The target was a PUB domain-containing protein from Phytophthora kernoviae, possibly a single domain of it. Its site was a helical surface that mixed acidic and aliphatic side chains, and the binder was a nanobody (VHH). All structures and binding effects came from computation rather than measurement.

Target sequence: MEWLKKKKDEAKQAAAKISNKRTAFRGDGNDPPRAISAAETLIKMLGNVVKNPQEEKFRKIRLSNAAIQSKLVAVPGAVDILAEAGFSKLELDGEVYLMLAADVFQVERVQSAIDRTEVALIQLQHDLA

Starting nanobody: QVQLQESGGGLEQAGDSLRLSCAASGLTVSRYGMGWFRQAPGKEREFVAYIFGSGGATYYTNSVKGRFTISRDNAKNTVYLQMNSLKPEDTAVYYCARRPLYLYGFTTENFDYWGQGTQVTVSS

A model of the two together, with the target as the first chain:
Amino acid sequence: MEWLKKKKDEAKQAAAKISNKRTAFRGDGNDPPRAISAAETLIKMLGNVVKNPQEEKFRKIRLSNAAIQSKLVAVPGAVDILAEAGFSKLELDGEVYLMLAADVFQVERVQSAIDRTEVALIQLQHDLA
Amino acid sequence: QVQLQESGGGLEQAGDSLRLSCAASGLTVSRYGMGWFRQAPGKEREFVAYIFGSGGATYYTNSVKGRFTISRDNAKNTVYLQMNSLKPEDTAVYYCARRPLYLYGFTTENFDYWGQGTQVTVSS
């Protein structure tokens, strides 16, 4: 209990700091096709949260999932977008999850992360041309 | 009754300015992305401008960048398109549309509410 609460508080602090650095999808530090794929994945994942707010499964992401590792964890800045939306790390039974707790969930916060990601996606697509 | 209603269209000369309005009733424009599209005679409806529901970011088709400005007034439940330096190729029916929160992209399929349109005609 205390460890989990501490981890939630630390994730909230980290999310606040990281949101000011969320331009990582753009520029020289990222491979544009991989960053484009990450942005599209994030928009779809976060879109499911907004479209189906009663569905708990869209607010829980298992980090060991191979697709999550390759599409998001491996792409600098991608997981930070989930943190901006309110997701935080939770270790449960040896697995690490990104969780959007019901008492943290705000549709406006999730939609703002979607919009920022779409702006970044547009810029990345222009850089590829 | 759910309605988007465009107004402000008319006949202009090349180089003129014109402001279109899109008033919403029965639905809100705040927090939603809103777009302007246009359809010239014999052509398909094409994207013109978009304003995001959060953060105030905007996006324009290349042919109108620097000339057109999309804006919103949430208190009036209204979206605007300021059109400066009009060209004859801007002649079209202009449509206002709202995009659902979870969708992305600027094709007509991504928008679920549409106005009836307002005619803009630009002569040489």
């Amino acid at each position: 209990m205390e460890w989990l609460k501490k981890k939630k508080d630390e994730a909230k602090q980290a999310a606040a700091k990281i949101s000011n650095k969320r331009t990582a999808f753009r520029g020289d530090g990222n491979d544009p096709p991989r960053a484009i794929s990450a942005a599209e994945t994030l928009i779809k994942m976060l879109g499911n949260v907004v479209k189906n707010p009663q569905e708990e499964k869209f607010r829980k992401i298992r980090l060991s999932n191979a697709a999550i590792q390759s599409k998001l964890v491996a792409v600098p800045g991608a997981v930070d977008i989930l943190a901006e939306a309110g997701f935080s790390k939770l270790e449960l039974d040896g697995e690490v999850y990104l969780m959007l707790a019901a008492d943290v969930f705000q549709v406006e916060r999730v939609q703002s992360a979607i919009d920022r990601t779409e702006v970044a996606l547009i810029q990345l697509q222009h850089d590829l041309a | 009754q759910v309605q988007l209603q465009e107004s402000g269209g008319g006949l202009e000369q090349a180089g003129d300015s014109l402001r279109l309005s899109c008033a919403a009733s029965g639905l809100t424009v705040s927090r939603y992305g809103m777009g302007w599209f246009r359809q010239a005679p014999g052509k398909e409806r094409e994207f013109v401008a978009y304003i995001f529901g959060s953060g105030g970011a905007t996006y324009y088709t290349n042919s109108v960048k620097g000339r057109f400005t999309i804006s919103r007034d949430n208190a009036k439940n209204t979206v605007y398109l300021q059109m400066n330096s009009l060209k004859p190729e801007d002649t079209a029916v202009y449509y206002c549309a709202r995009r659902p929160l979870y969708l992305y992209g600027f094709t007509t399929e991504n928008f679920d509410y549409w106005g009836q349109g307002t005619q803009v005609t630009v002569s040489s």

Residues are numbered sequentially along each chain, not by an antibody scheme. Every substitution was in the binder, and each variant was compared with the working design, the best so far.

The first variant was Y59I/L101S. In CDR2, Y59 had rested on target I122, while L101 in CDR3 had lain against target V50 and Q111, with a backbone hydrogen bond to Q111. The pair was computed to be unfavorable and was dropped. I59 still met I122, but S101 offered only a hydrogen bond to Q111, so lost nonpolar contact was a plausible cause.

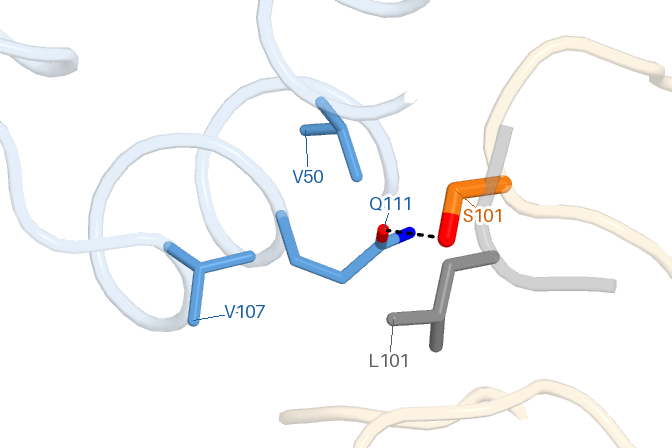
L101S beside target V50, V107 and Q111, with the old side chain gray, the new one orange and target residues blue. Here and below, any dashes link polar atoms that lie close in one sampled model; the text counts only contacts that most of the models share.

R31H/L101S combined the same leucine substitution with one in CDR1, where R31 had formed a salt bridge with target E108. This variant was predicted to bind more weakly. Both new residues only grazed the target, and the binder shifted, bringing its Y104 into a hydrogen bond with target E40. That gain apparently did not offset the loosening of two loops.

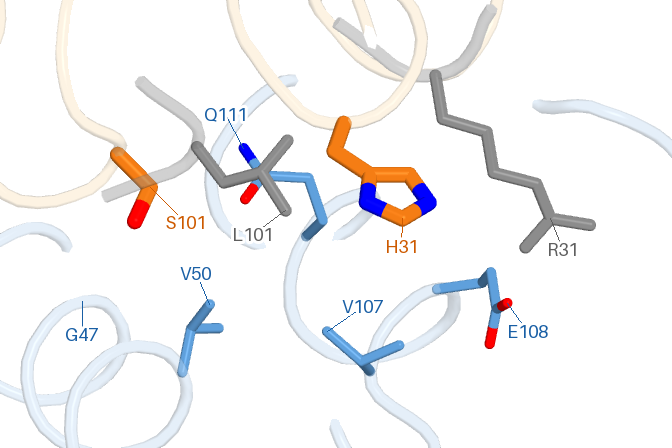
R31H and L101S with target G47, V50, V107, E108 and Q111.

R31S/G53D replaced the arginine paired with target E108 and a CDR2 glycine that skimmed target D115. The modelled interaction became far weaker, and the binder could not be placed reliably. An aspartate so near D115 may have been repelled, although its effect could not be separated from that of R31S.

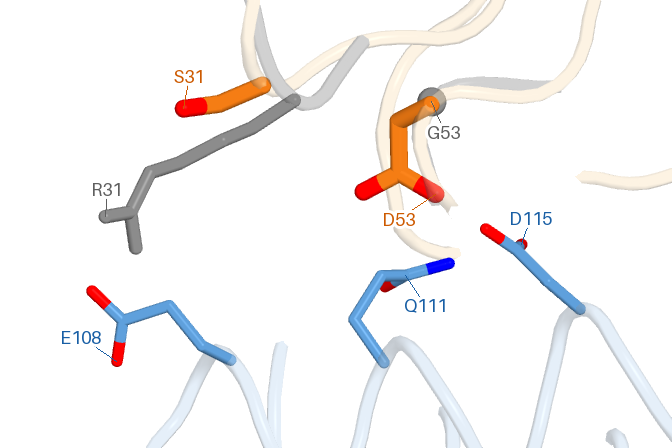
R31S and G53D laid onto the earlier pose, near target E108, Q111 and D115.

In F52L/F106L, two rings gave way to leucine. F52 in CDR2 had covered target D115, E118 and V119, and F106 in CDR3 had leaned on target I122. The change was expected to hurt greatly. No dependable pose emerged, perhaps because leucine lacks the broad, flat face that a ring can lay along a helix.

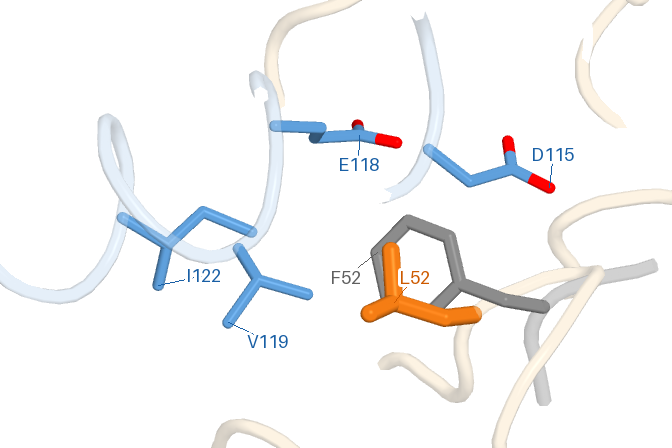
F52L with target D115, E118, V119 and I122.

Y59V/R99Y altered the tyrosine on target I122 and the CDR3 arginine that formed a salt bridge with target E118. Predicted binding was far weaker, and the geometry of the complex was uncertain. Tyrosine cannot balance the charge of a glutamate, which offered one likely reason; the shorter reach of valine offered another.

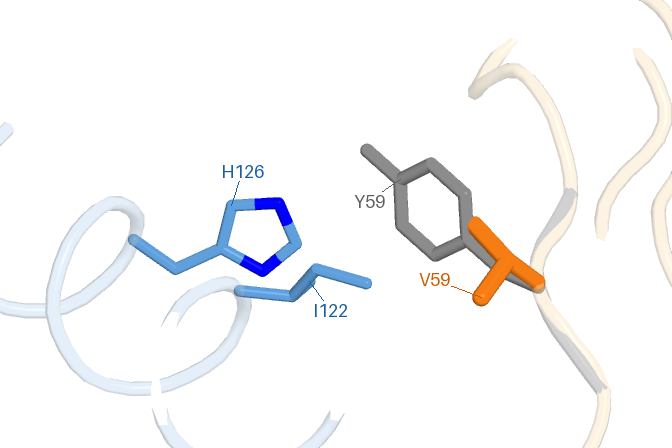
Y59V laid onto the earlier pose, beside target I122 and H126.

F52W/Y102S enlarged the ring over target D115, E118 and V119 and trimmed a CDR3 tyrosine that had touched target G47 and K51. The variant was predicted to bind more tightly and replaced the starting nanobody as the working design. W52 kept the old contacts, reached target I122 and hydrogen-bonded to E118, while S102 added contact with target V50 and a backbone hydrogen bond to target Q111. Elsewhere, binder S54 lost a backbone hydrogen bond to D115, and binder Y104 left target L121. An indole combines a wide nonpolar face with a hydrogen-bond donor, which probably suited this mixed surface, but the small serine may also have let CDR3 settle closer.

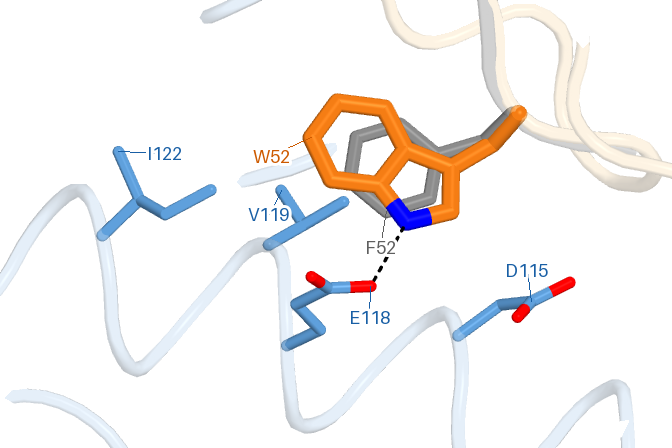
F52W among target D115, E118, V119 and I122, with the old binder laid onto the new pose.

G55Y/F106D changed a CDR2 glycine that had no lasting target contact, along with the phenylalanine on target I122. It was computed to be strongly unfavorable and gave no trustworthy pose. A carboxylate would be a poor partner for isoleucine, and the loop may also have needed the flexibility of glycine.

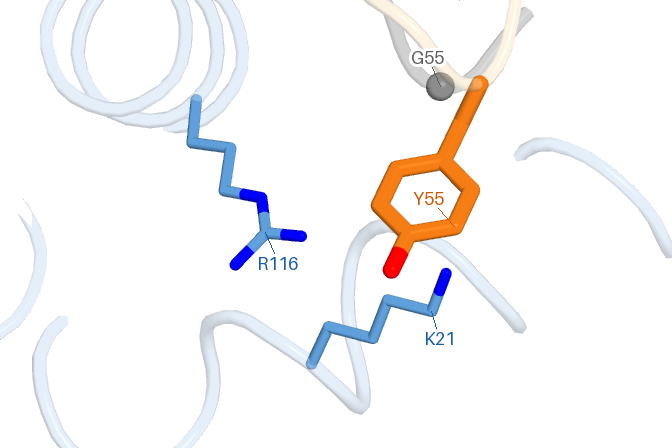
G55Y laid onto the earlier pose, near target K21 and R116.

W52Y/G55L replaced the same glycine and the tryptophan spanning target D115, E118, V119 and I122. The modelled interaction weakened sharply, leaving the binder's position unresolved. Tyrosine may have been an inadequate substitute for the indole, though a bulky residue at binder position 55 was common to this loss and the previous one.

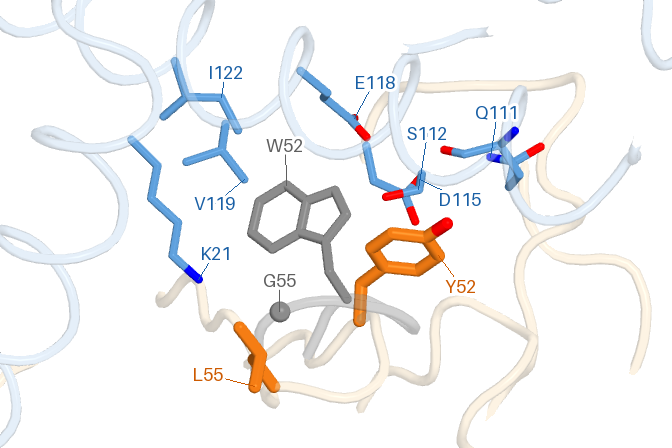
W52Y and G55L laid onto the earlier pose, with target residues including K21, D115, E118, V119 and I122.

R31K/A57W exchanged the cation facing target E108 and enlarged a CDR2 alanine that had only brushed target V119. These substitutions were expected to help, and both joined the working design. K31 preserved the salt bridge, while W57 lay against target R116 and V119. The added surface made the tryptophan the likelier contributor, since an indole can pair well with both arginine and valine, but it was not tested alone.

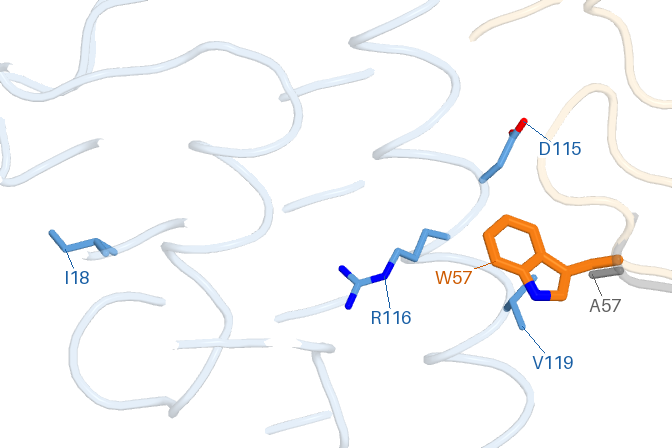
A57W with target I18, D115, R116 and V119.

K31D/W57A reversed the charge opposite target E108 and removed the indole from target R116 and V119. The variant was predicted to bind far more weakly. D31 made no persistent contact, and A57 scarcely reached V119. Repulsion between acids and the loss of covered surface probably both contributed.

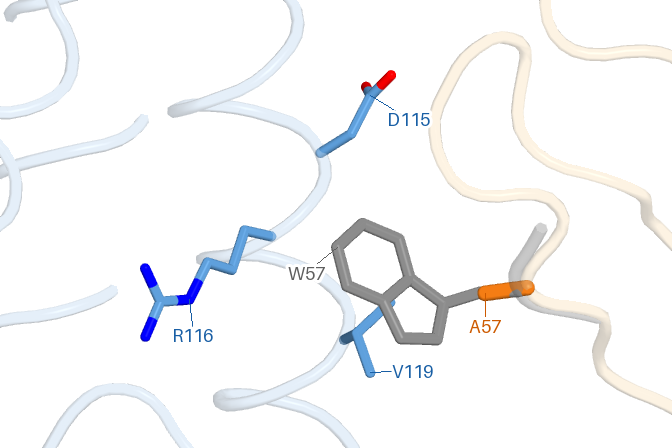
W57A beside target D115, R116 and V119.

S54T/S102N enlarged two serines. S54 in CDR2 had hydrogen-bonded to target D115, and S102 had sat against target G47 and V50 with a backbone hydrogen bond to Q111. The result was computed to be very unfavorable. T54 actually gained contacts, but N102 traded V50 and the Q111 bond for target K51, and binder K31 lost its hold on target E108. Even modest extra bulk may have disturbed how the loops sat together.

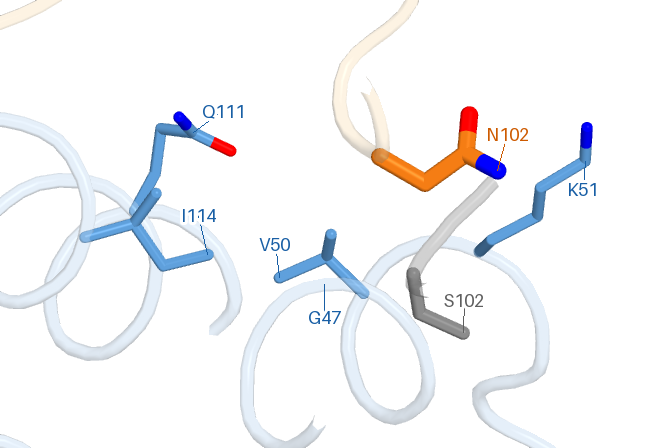
S102N with target G47, V50, K51, Q111 and I114.

W57A/R99K took the ring off target R116 and V119 and put lysine in place of the arginine paired with target E118. Modelled binding fell steeply, and no reliable arrangement was found. Lysine retains the charge but lacks the forked hydrogen-bonding geometry of arginine. That may have mattered, although removing W57 could have accounted for much of the loss.

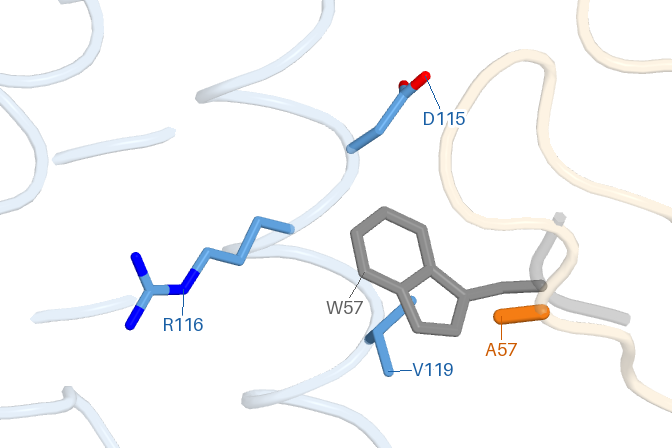
The W57A substitution with target D115, R116 and V119.

Next came Y59S/Y104R. In the working design, Y59 touched target I122 and hydrogen-bonded to target H126, while Y104 in CDR3 rested on target I43 and E118. The pair was expected to hurt badly, and its pose was too uncertain to interpret. Despite the nearby glutamate, arginine may have been ill suited beside I43, and serine was probably too short to replace Y59.

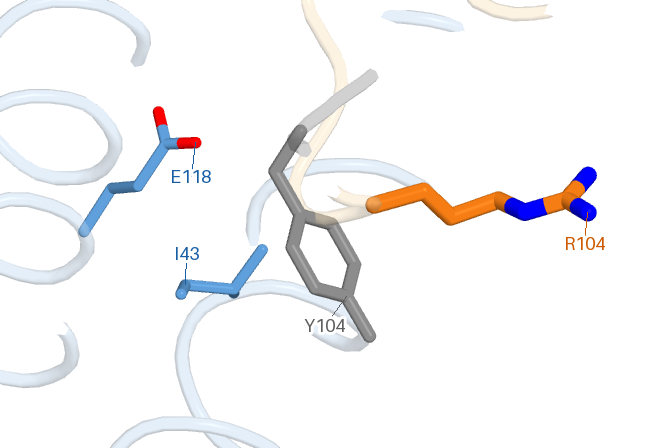
Y104R laid onto the earlier pose, next to target I43 and E118.

S102L/F106M replaced the serine by target G47, V50 and Q111 and the ring on target I122. It was predicted to bind much more weakly. In a shifted pose, L102 kept V50 and the backbone bond to Q111 but exchanged G47 for target K51, and M106 made only glancing contact with target E118 and I122. Hydrophobic character alone was apparently not enough, as flexible methionine did not reproduce the fit of the ring.

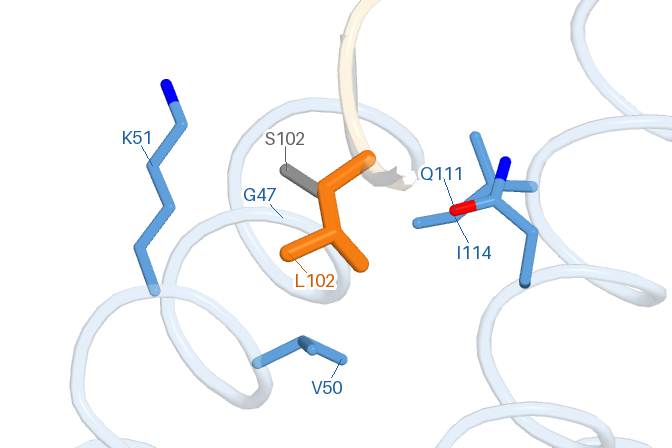
S102L among target G47, V50, K51, Q111 and I114, with the old binder laid onto the new pose.

Y59F/F106N altered two rings that met target I122, the first of which also hydrogen-bonded to target H126. The modelled interaction grew far weaker, with no well-defined pose. The missing hydroxyl may have cost that bond, and polar asparagine would have covered I122 poorly.

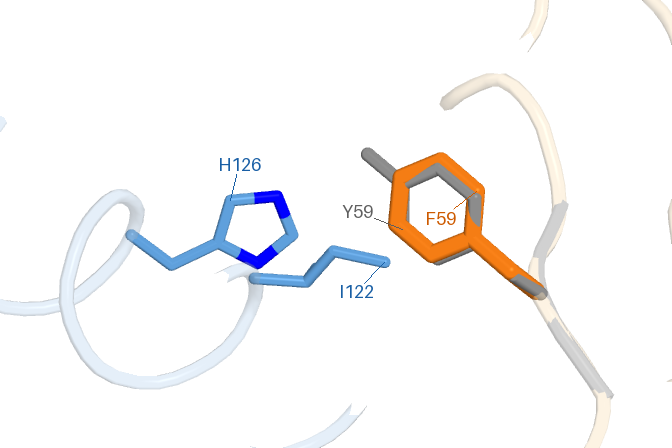
Y59F laid onto the earlier pose, beside target I122 and H126.

K31M/Y104I put nonpolar side chains in place of the lysine paired with target E108 and the tyrosine on target I43 and E118. The combination was computed to be favorable and was carried into the working design. The binder shifted, with M31 lying against target V107 and E108 and I104 keeping both of the tyrosine's partners. The salt bridge to E108 was therefore dispensable in this setting. A better nonpolar fit may have explained the gain, but neither substitution could be credited separately.

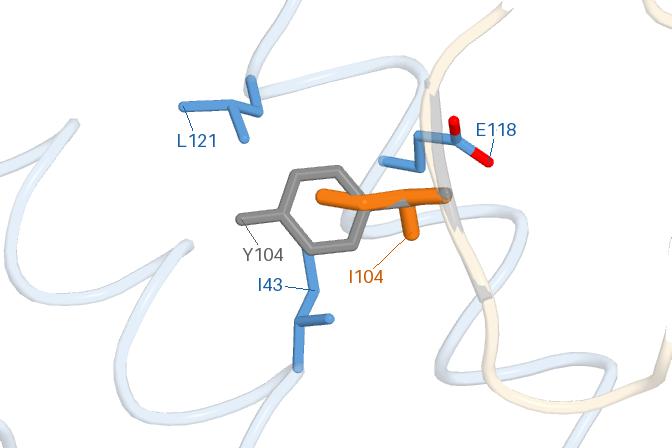
Y104I with target I43, E118 and L121, the old binder laid onto the new pose.

G56T/T58Y changed two CDR2 residues, neither in steady contact with the target. The variant was predicted to bind more weakly. T56 just grazed target N20, Y58 found no stable partner, and the pose moved, costing binder S54 its hydrogen bond to target D115. The effect was probably indirect, through the shape of the loop.

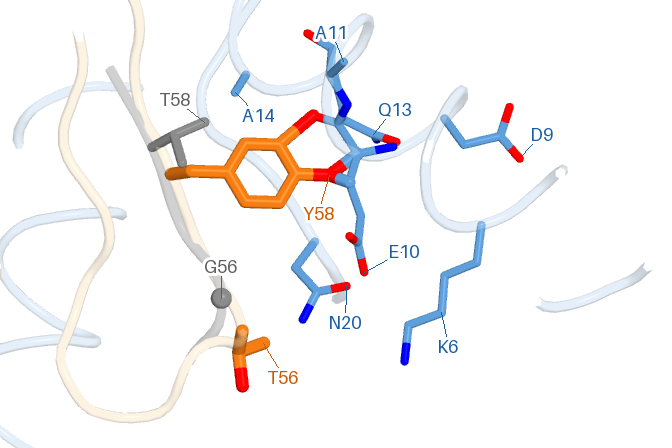
G56T and T58Y with target K6, D9, E10, A11, Q13, A14 and N20.

Y59H/G105N replaced a tyrosine by then only lightly touching target I122 and a CDR3 glycine with a backbone hydrogen bond to target E118. It was expected to hurt severely, and no credible placement emerged. A side chain at binder position 105 may have kept the backbone away from E118, although the histidine could have shared the blame.

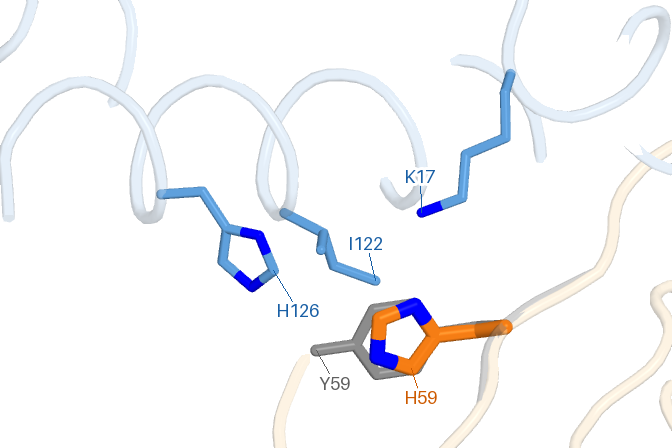
Y59H laid onto the earlier pose, near target K17, I122 and H126.

The best design overall carried R31M/F52W/A57W/Y102S/Y104I. It was predicted to bind far more tightly than the starting nanobody, and its interface was modelled with confidence.

Final sequence: QVQLQESGGGLEQAGDSLRLSCAASGLTVSMYGMGWFRQAPGKEREFVAYIWGSGGWTYYTNSVKGRFTISRDNAKNTVYLQMNSLKPEDTAVYYCARRPLSLIGFTTENFDYWGQGTQVTVSS

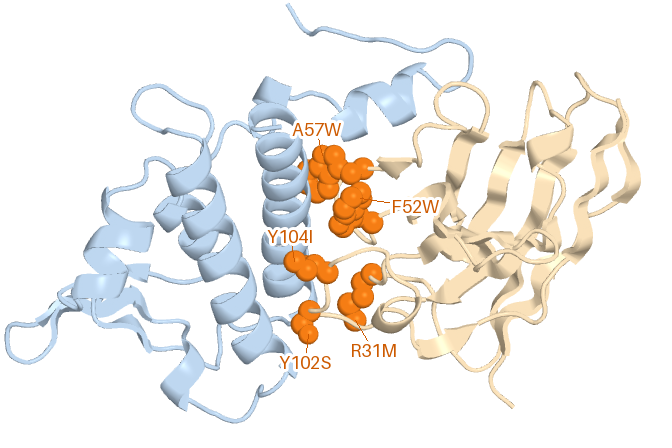
The whole final complex, with the target pale blue, the binder pale orange and side chains that differ from the start as orange spheres.

The predictions favored a binder that covered the target helix from D115 to I122 with aromatic rings: tryptophans at binder positions 52 and 57 and phenylalanine at 106. They also favored partners for the acids on that helix, with binder R99, W52 and the G105 backbone engaging target E118, and binder S54 bonding to target D115. Around target V50 and Q111, the preferred binder residues were leucine at 101 and a small serine at 102. Nonpolar side chains served elsewhere, with binder M31 on target V107 and E108 and binder I104 on target I43.

The predictions disfavored variants with acids at binder positions 31, 53 or 106, added bulk from 53 to 56 or at 105, arginine at 104, or any tested replacement of binder Y59, R99 or F106. Because substitutions always came in pairs, these preferences remained inferences, best supported where the same position recurred in several variants.